Nanobody substitutions against a plasmid pRiA4b Orf3-like protein

A loop phenylalanine stands out at this site on the plasmid pRiA4b Orf3-like domain-containing protein: in the starting model, both the nanobody's framework and its CDR3 lean against it. Every effect described here rests on a computed assessment of the interface, and the structures are also predictions, not measurements.

Target: MSLNTTAVRIKVSLKDVKPEVMRRLVVPVTLRLDRLHLTLQAAFGWTNSHLFEFFAGEVRWGIPDPDGDFGPQPIDARKARLSDIVQETGAKTIHYLYDFGDSWDHVIKLEKWFDNTTTEGLPLLLEAAGRCPPEDVGGAPGYAEYLDAIGDPAHPEHHHMRLWGPERFDPNVVDWTALEAAVNALSGGWKPRRRSTRLT

Starting nanobody: QLQLVESGGGLVQAGGSLRLSCTASGSGSAMGWFRQGPGKEREFVASILWRIGRTYYVDSVKGRFTISRDNAKNTLYLQMNSLKSEDTAVYYCAAETDSKTPRYQHWGKGTRVTVSS

Numbering runs sequentially along each chain, not by an antibody scheme. That phenylalanine is target F70, initially met by binder F34, F44, R103 and Y104. Every substitution is in the binder and is judged against the current lead, the best design so far.

The first variant is R51N, in CDR2. The arginine hydrogen-bonds to the backbone of target G101 and G138 and lies against D102. The result is a predicted loss, so R51 stays. The asparagine cannot be placed reliably, but it is probably too short to bridge those two target loops.

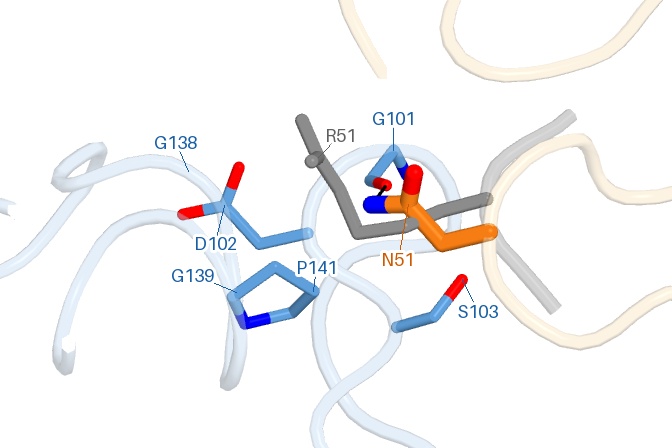
R51N near target G101, D102 and G138, with the old side chain gray, the new one orange and target residues blue. Only one of the repeated predictions is pictured each time, with dashes for its possible hydrogen bonds; the discussion ignores those that don't recur across predictions.

P102Y replaces a CDR3 proline that has no consistent target contact. It ranks better and becomes the current lead. The tyrosine touches target L51, D65, F70 and F100, hydrogen-bonds to the I63 backbone, and pairs its own backbone with that of D69. Binder R103 also gains a salt bridge to target D65. Removing proline, which restricts the backbone and lacks an amide hydrogen, may matter as much as adding the ring.

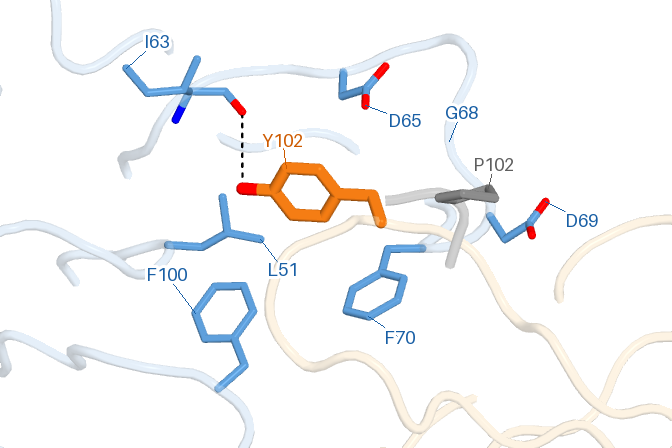
P102Y near target L51, I63, D65, D69 and F70, with the old binder overlaid on the new pose.

L49F enlarges a leucine that only grazes target L97, F100 and S103. The change is predicted to be tolerated, without benefit, and is not kept. The ring reaches target E53, F70, L97 and F100, but binder R51 loses several contacts, which may cancel the gain.

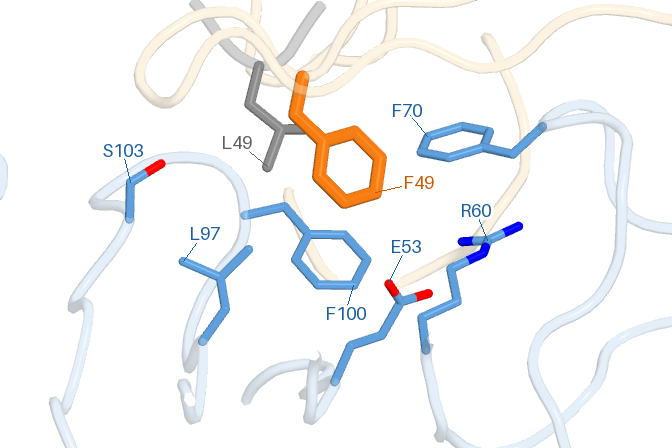
L49F among target E53, F70, L97 and F100.

R54I removes a CDR2 arginine that forms a salt bridge with target E53 and rests on F55, close to the like-charged R60. The predicted loss is large, and R54 stays. Isoleucine still touches target F55 but cannot pair with E53, suggesting that the salt bridge outweighs any repulsion on these strands.

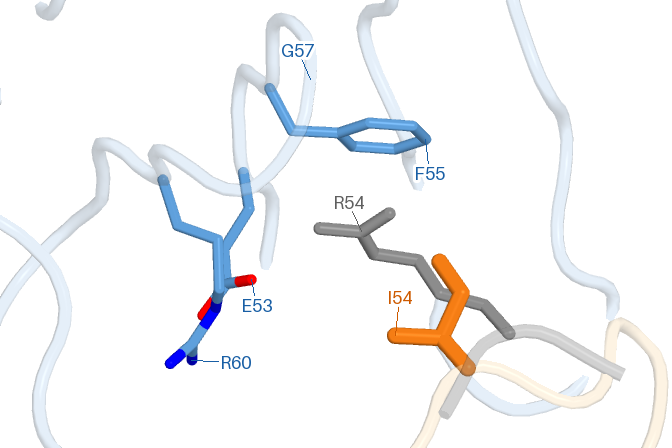
R54I beside target E53, F55 and R60.

Y56D changes a tyrosine that hydrogen-bonds to target E53 and lies against R60. The ranking is essentially unchanged, so the tyrosine remains. Aspartate forms a salt bridge with target R60 and touches P72, apparently trading one useful polar interaction for another.

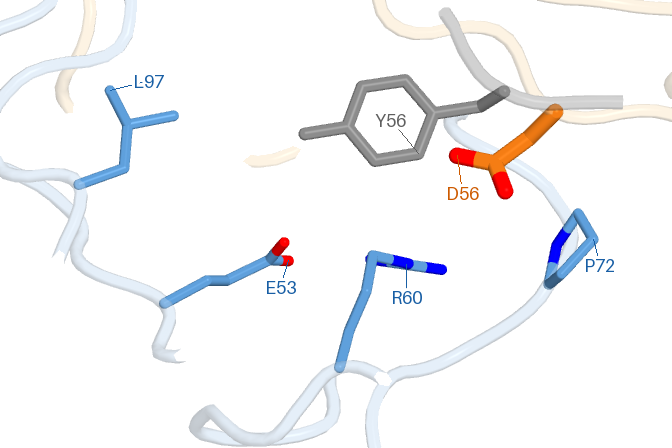
Y56D with target E53, R60 and P72.

S99T adds a methyl group to a CDR3 serine that brushes target H50, D99 and G101. It is computed to be neutral and is not adopted here. Threonine sits against target F100 and G101 and hydrogen-bonds to the G101 backbone, though these contacts bring no clear advantage.

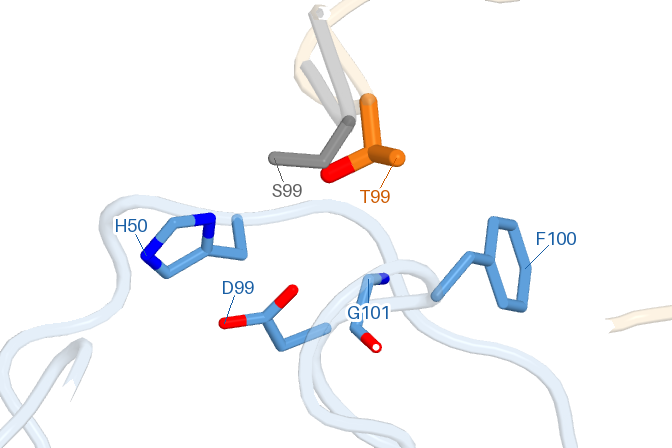
S99T near target H50, D99, F100 and G101.

A30V enlarges a CDR1 alanine with no stable hold on the target. This is predicted to boost binding and joins P102Y in the current lead. Valine reaches target F70, while the backbone of binder S99 gains a hydrogen bond to target H50. Extra nonpolar surface against an aromatic ring is a plausible reason.

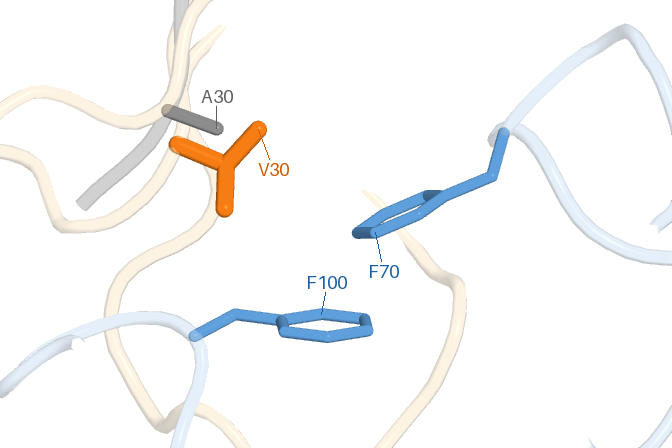
A30V beside target F70 and F100.

Y102S removes the ring lying against target L51, D65 and F70, from a residue that also hydrogen-bonds to I63 and D69. The variant ranks about level, and Y102 is retained. Serine makes a hydrogen bond to target D65 instead. The ring thus looks dispensable, and the earlier gain may owe more to losing proline.

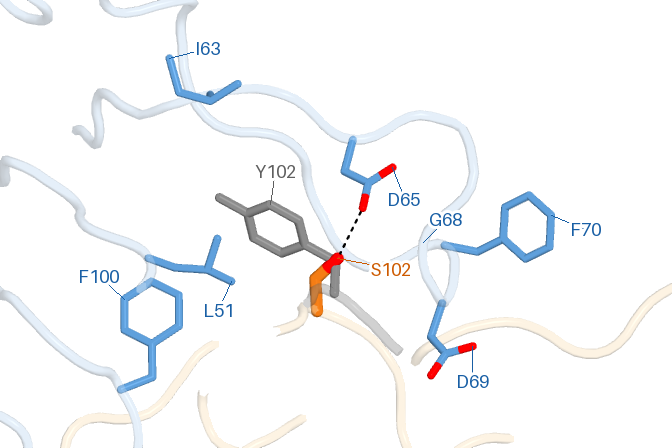
Y102S with target L51, I63, D65, D69 and F70.

Y104N alters a CDR3 tyrosine that rests on target D69 and F70 and hydrogen-bonds to D69 through its backbone. It is computed to be unfavorable and is dropped. Asparagine finds no lasting contact, the pose shifts, and binder F44 loses target F70. The tyrosine probably helps seat the nanobody on this loop.

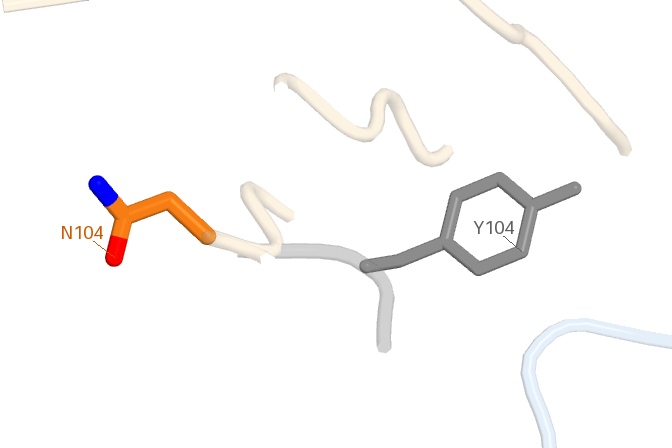
Y104N with the old binder overlaid on the new pose and no target residue near enough to draw.

S99T comes up again, now with V30 present. Here the serine hydrogen-bonds to target H50 and the G101 backbone. This time there is a predicted gain, and T99 enters the current lead. Threonine keeps the bond to target G101, adds one to D99 and presses against F100, while binder V30 moves from target F70 to F100. The two substitutions may cooperate around that ring, so a neutral result need not hold once the background changes.

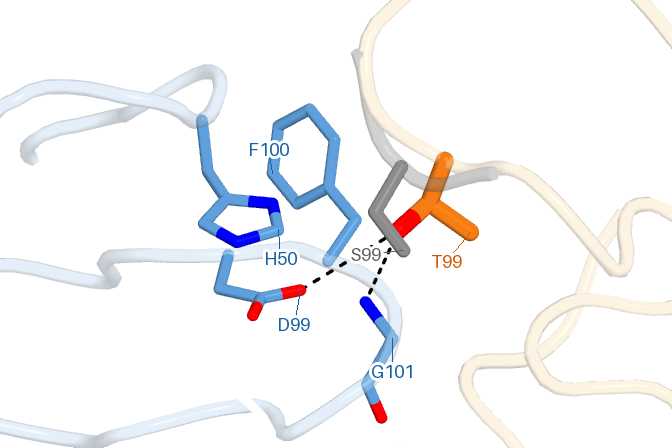
S99T in the V30 background, with target H50, D99, F100 and G101.

S29A takes the hydroxyl off a CDR1 serine touching target G101. Predicted binding hardly changes, and S29 stays. Alanine only skims target F100 and G101, which suggests that the serine's contact contributes little.

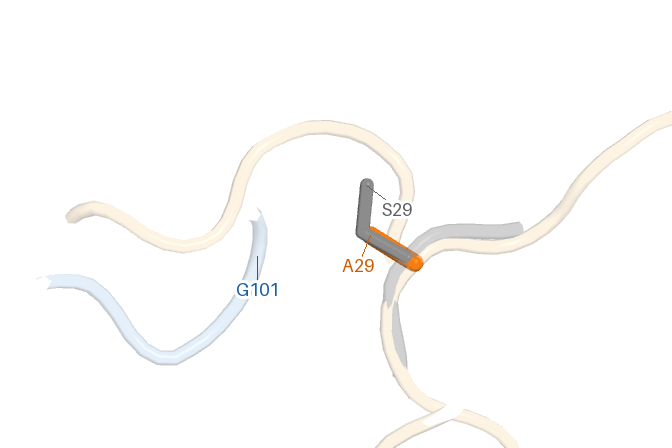
S29A next to target G101.

D98S replaces a CDR3 aspartate that has no persistent target contact. It is predicted to diminish binding, so D98 remains. Serine just brushes target H50, and neighboring binder T99 loses its hydrogen bond to target G101 while gaining one to H50. The contacts give no clear explanation, although the aspartate might help shape the loop.

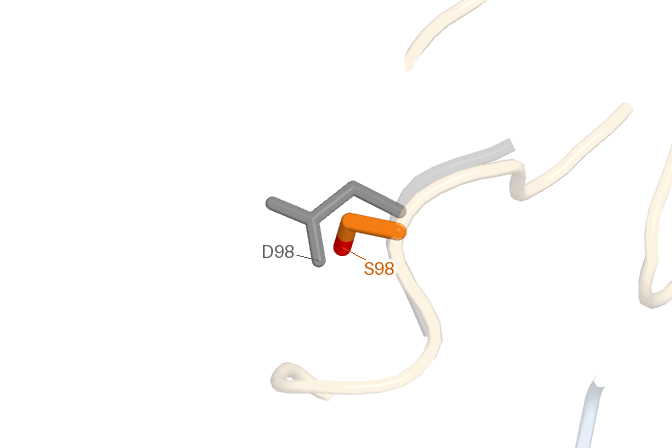
D98S, with no target residue close enough to be shown.

L49F returns on a lead whose leucine now sits against target L97 and F100. Again the computed effect is neutral, and leucine stays. Phenylalanine adds target F70, but binder R51 once more loses its bond to the target G101 backbone, this time bonding to D102. Added bulk seems to rearrange contacts without improving them overall.

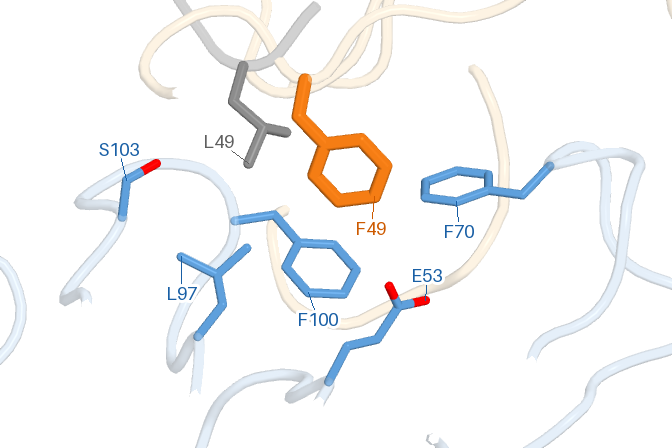
L49F on the updated lead, near target F70, L97 and F100.

R103K exchanges a CDR3 arginine that forms a salt bridge with target D65 and touches G68. It is predicted to be tolerated but no better, and is not carried forward. Lysine hydrogen-bonds to the target D67 backbone instead, so that particular salt bridge appears optional.

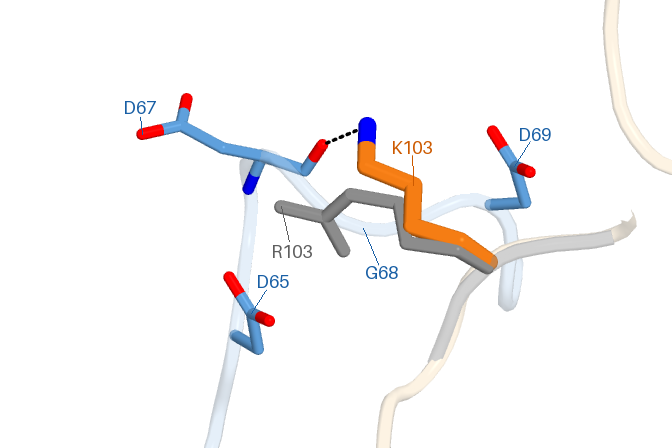
R103K alongside target D65, D67, G68 and D69.

E96M replaces a glutamate at the start of CDR3 that has no regular target contact in the current lead. The substitution is predicted to be advantageous and is kept. Methionine settles against target F70, although binder R103 loses its contacts with target D65 and G68. A flexible nonpolar chain probably suits a phenylalanine in an acidic loop better than another negative charge does.

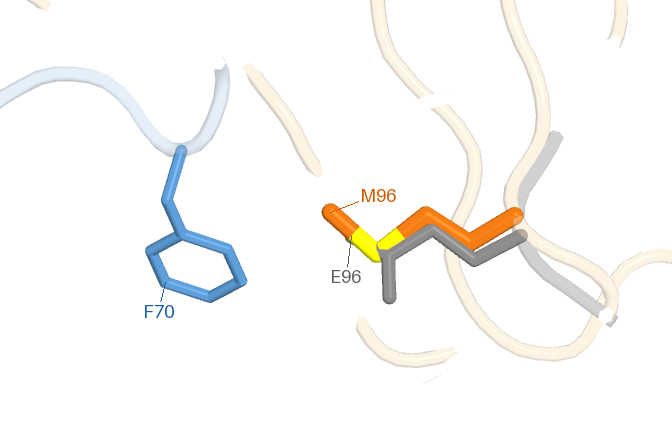
E96M beside target F70.

The best design overall combines A30V, E96M, S99T and P102Y, a large predicted gain over the start.

Final nanobody: QLQLVESGGGLVQAGGSLRLSCTASGSGSVMGWFRQGPGKEREFVASILWRIGRTYYVDSVKGRFTISRDNAKNTLYLQMNSLKSEDTAVYYCAAMTDTKTYRYQHWGKGTRVTVSS

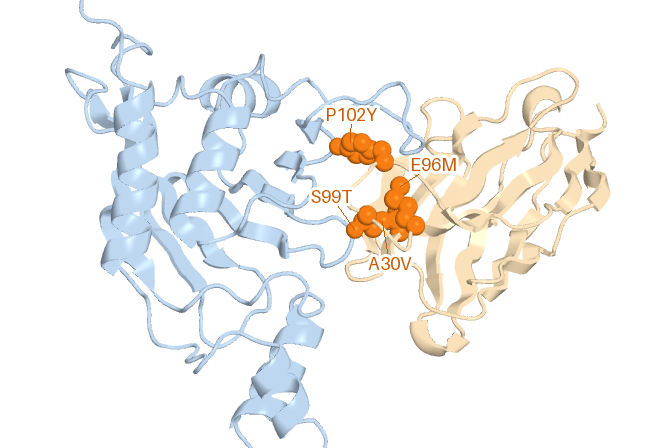
The whole final complex, with the target pale blue, the binder pale orange and side chains that differ from the start as orange spheres.

The predictions favor nonpolar cover for the target's two loop phenylalanines. Target F70 is met by binder F44, Y56, M96 and Y102, and target F100 by binder V30, L49, T99 and Y102. Methionine is preferred to glutamate at binder position 96, valine to alanine at 30, and threonine to serine at 99 once V30 is present. At 102, tyrosine ranks above proline, but serine does about as well as tyrosine. Extra bulk at 49 brings no predicted benefit, and positions 29, 56 and 103 accept the alternatives tried.

They also favor two long, positive binder side chains: R54 to pair with target E53, and R51 to reach the backbone of target G101 and G138. Above all, avoid trading the R54 salt bridge for a purely hydrophobic contact. Shortening binder R51, removing the ring of Y104 and changing D98 to serine are also predicted to be damaging, even though D98 has no steady contact with the target.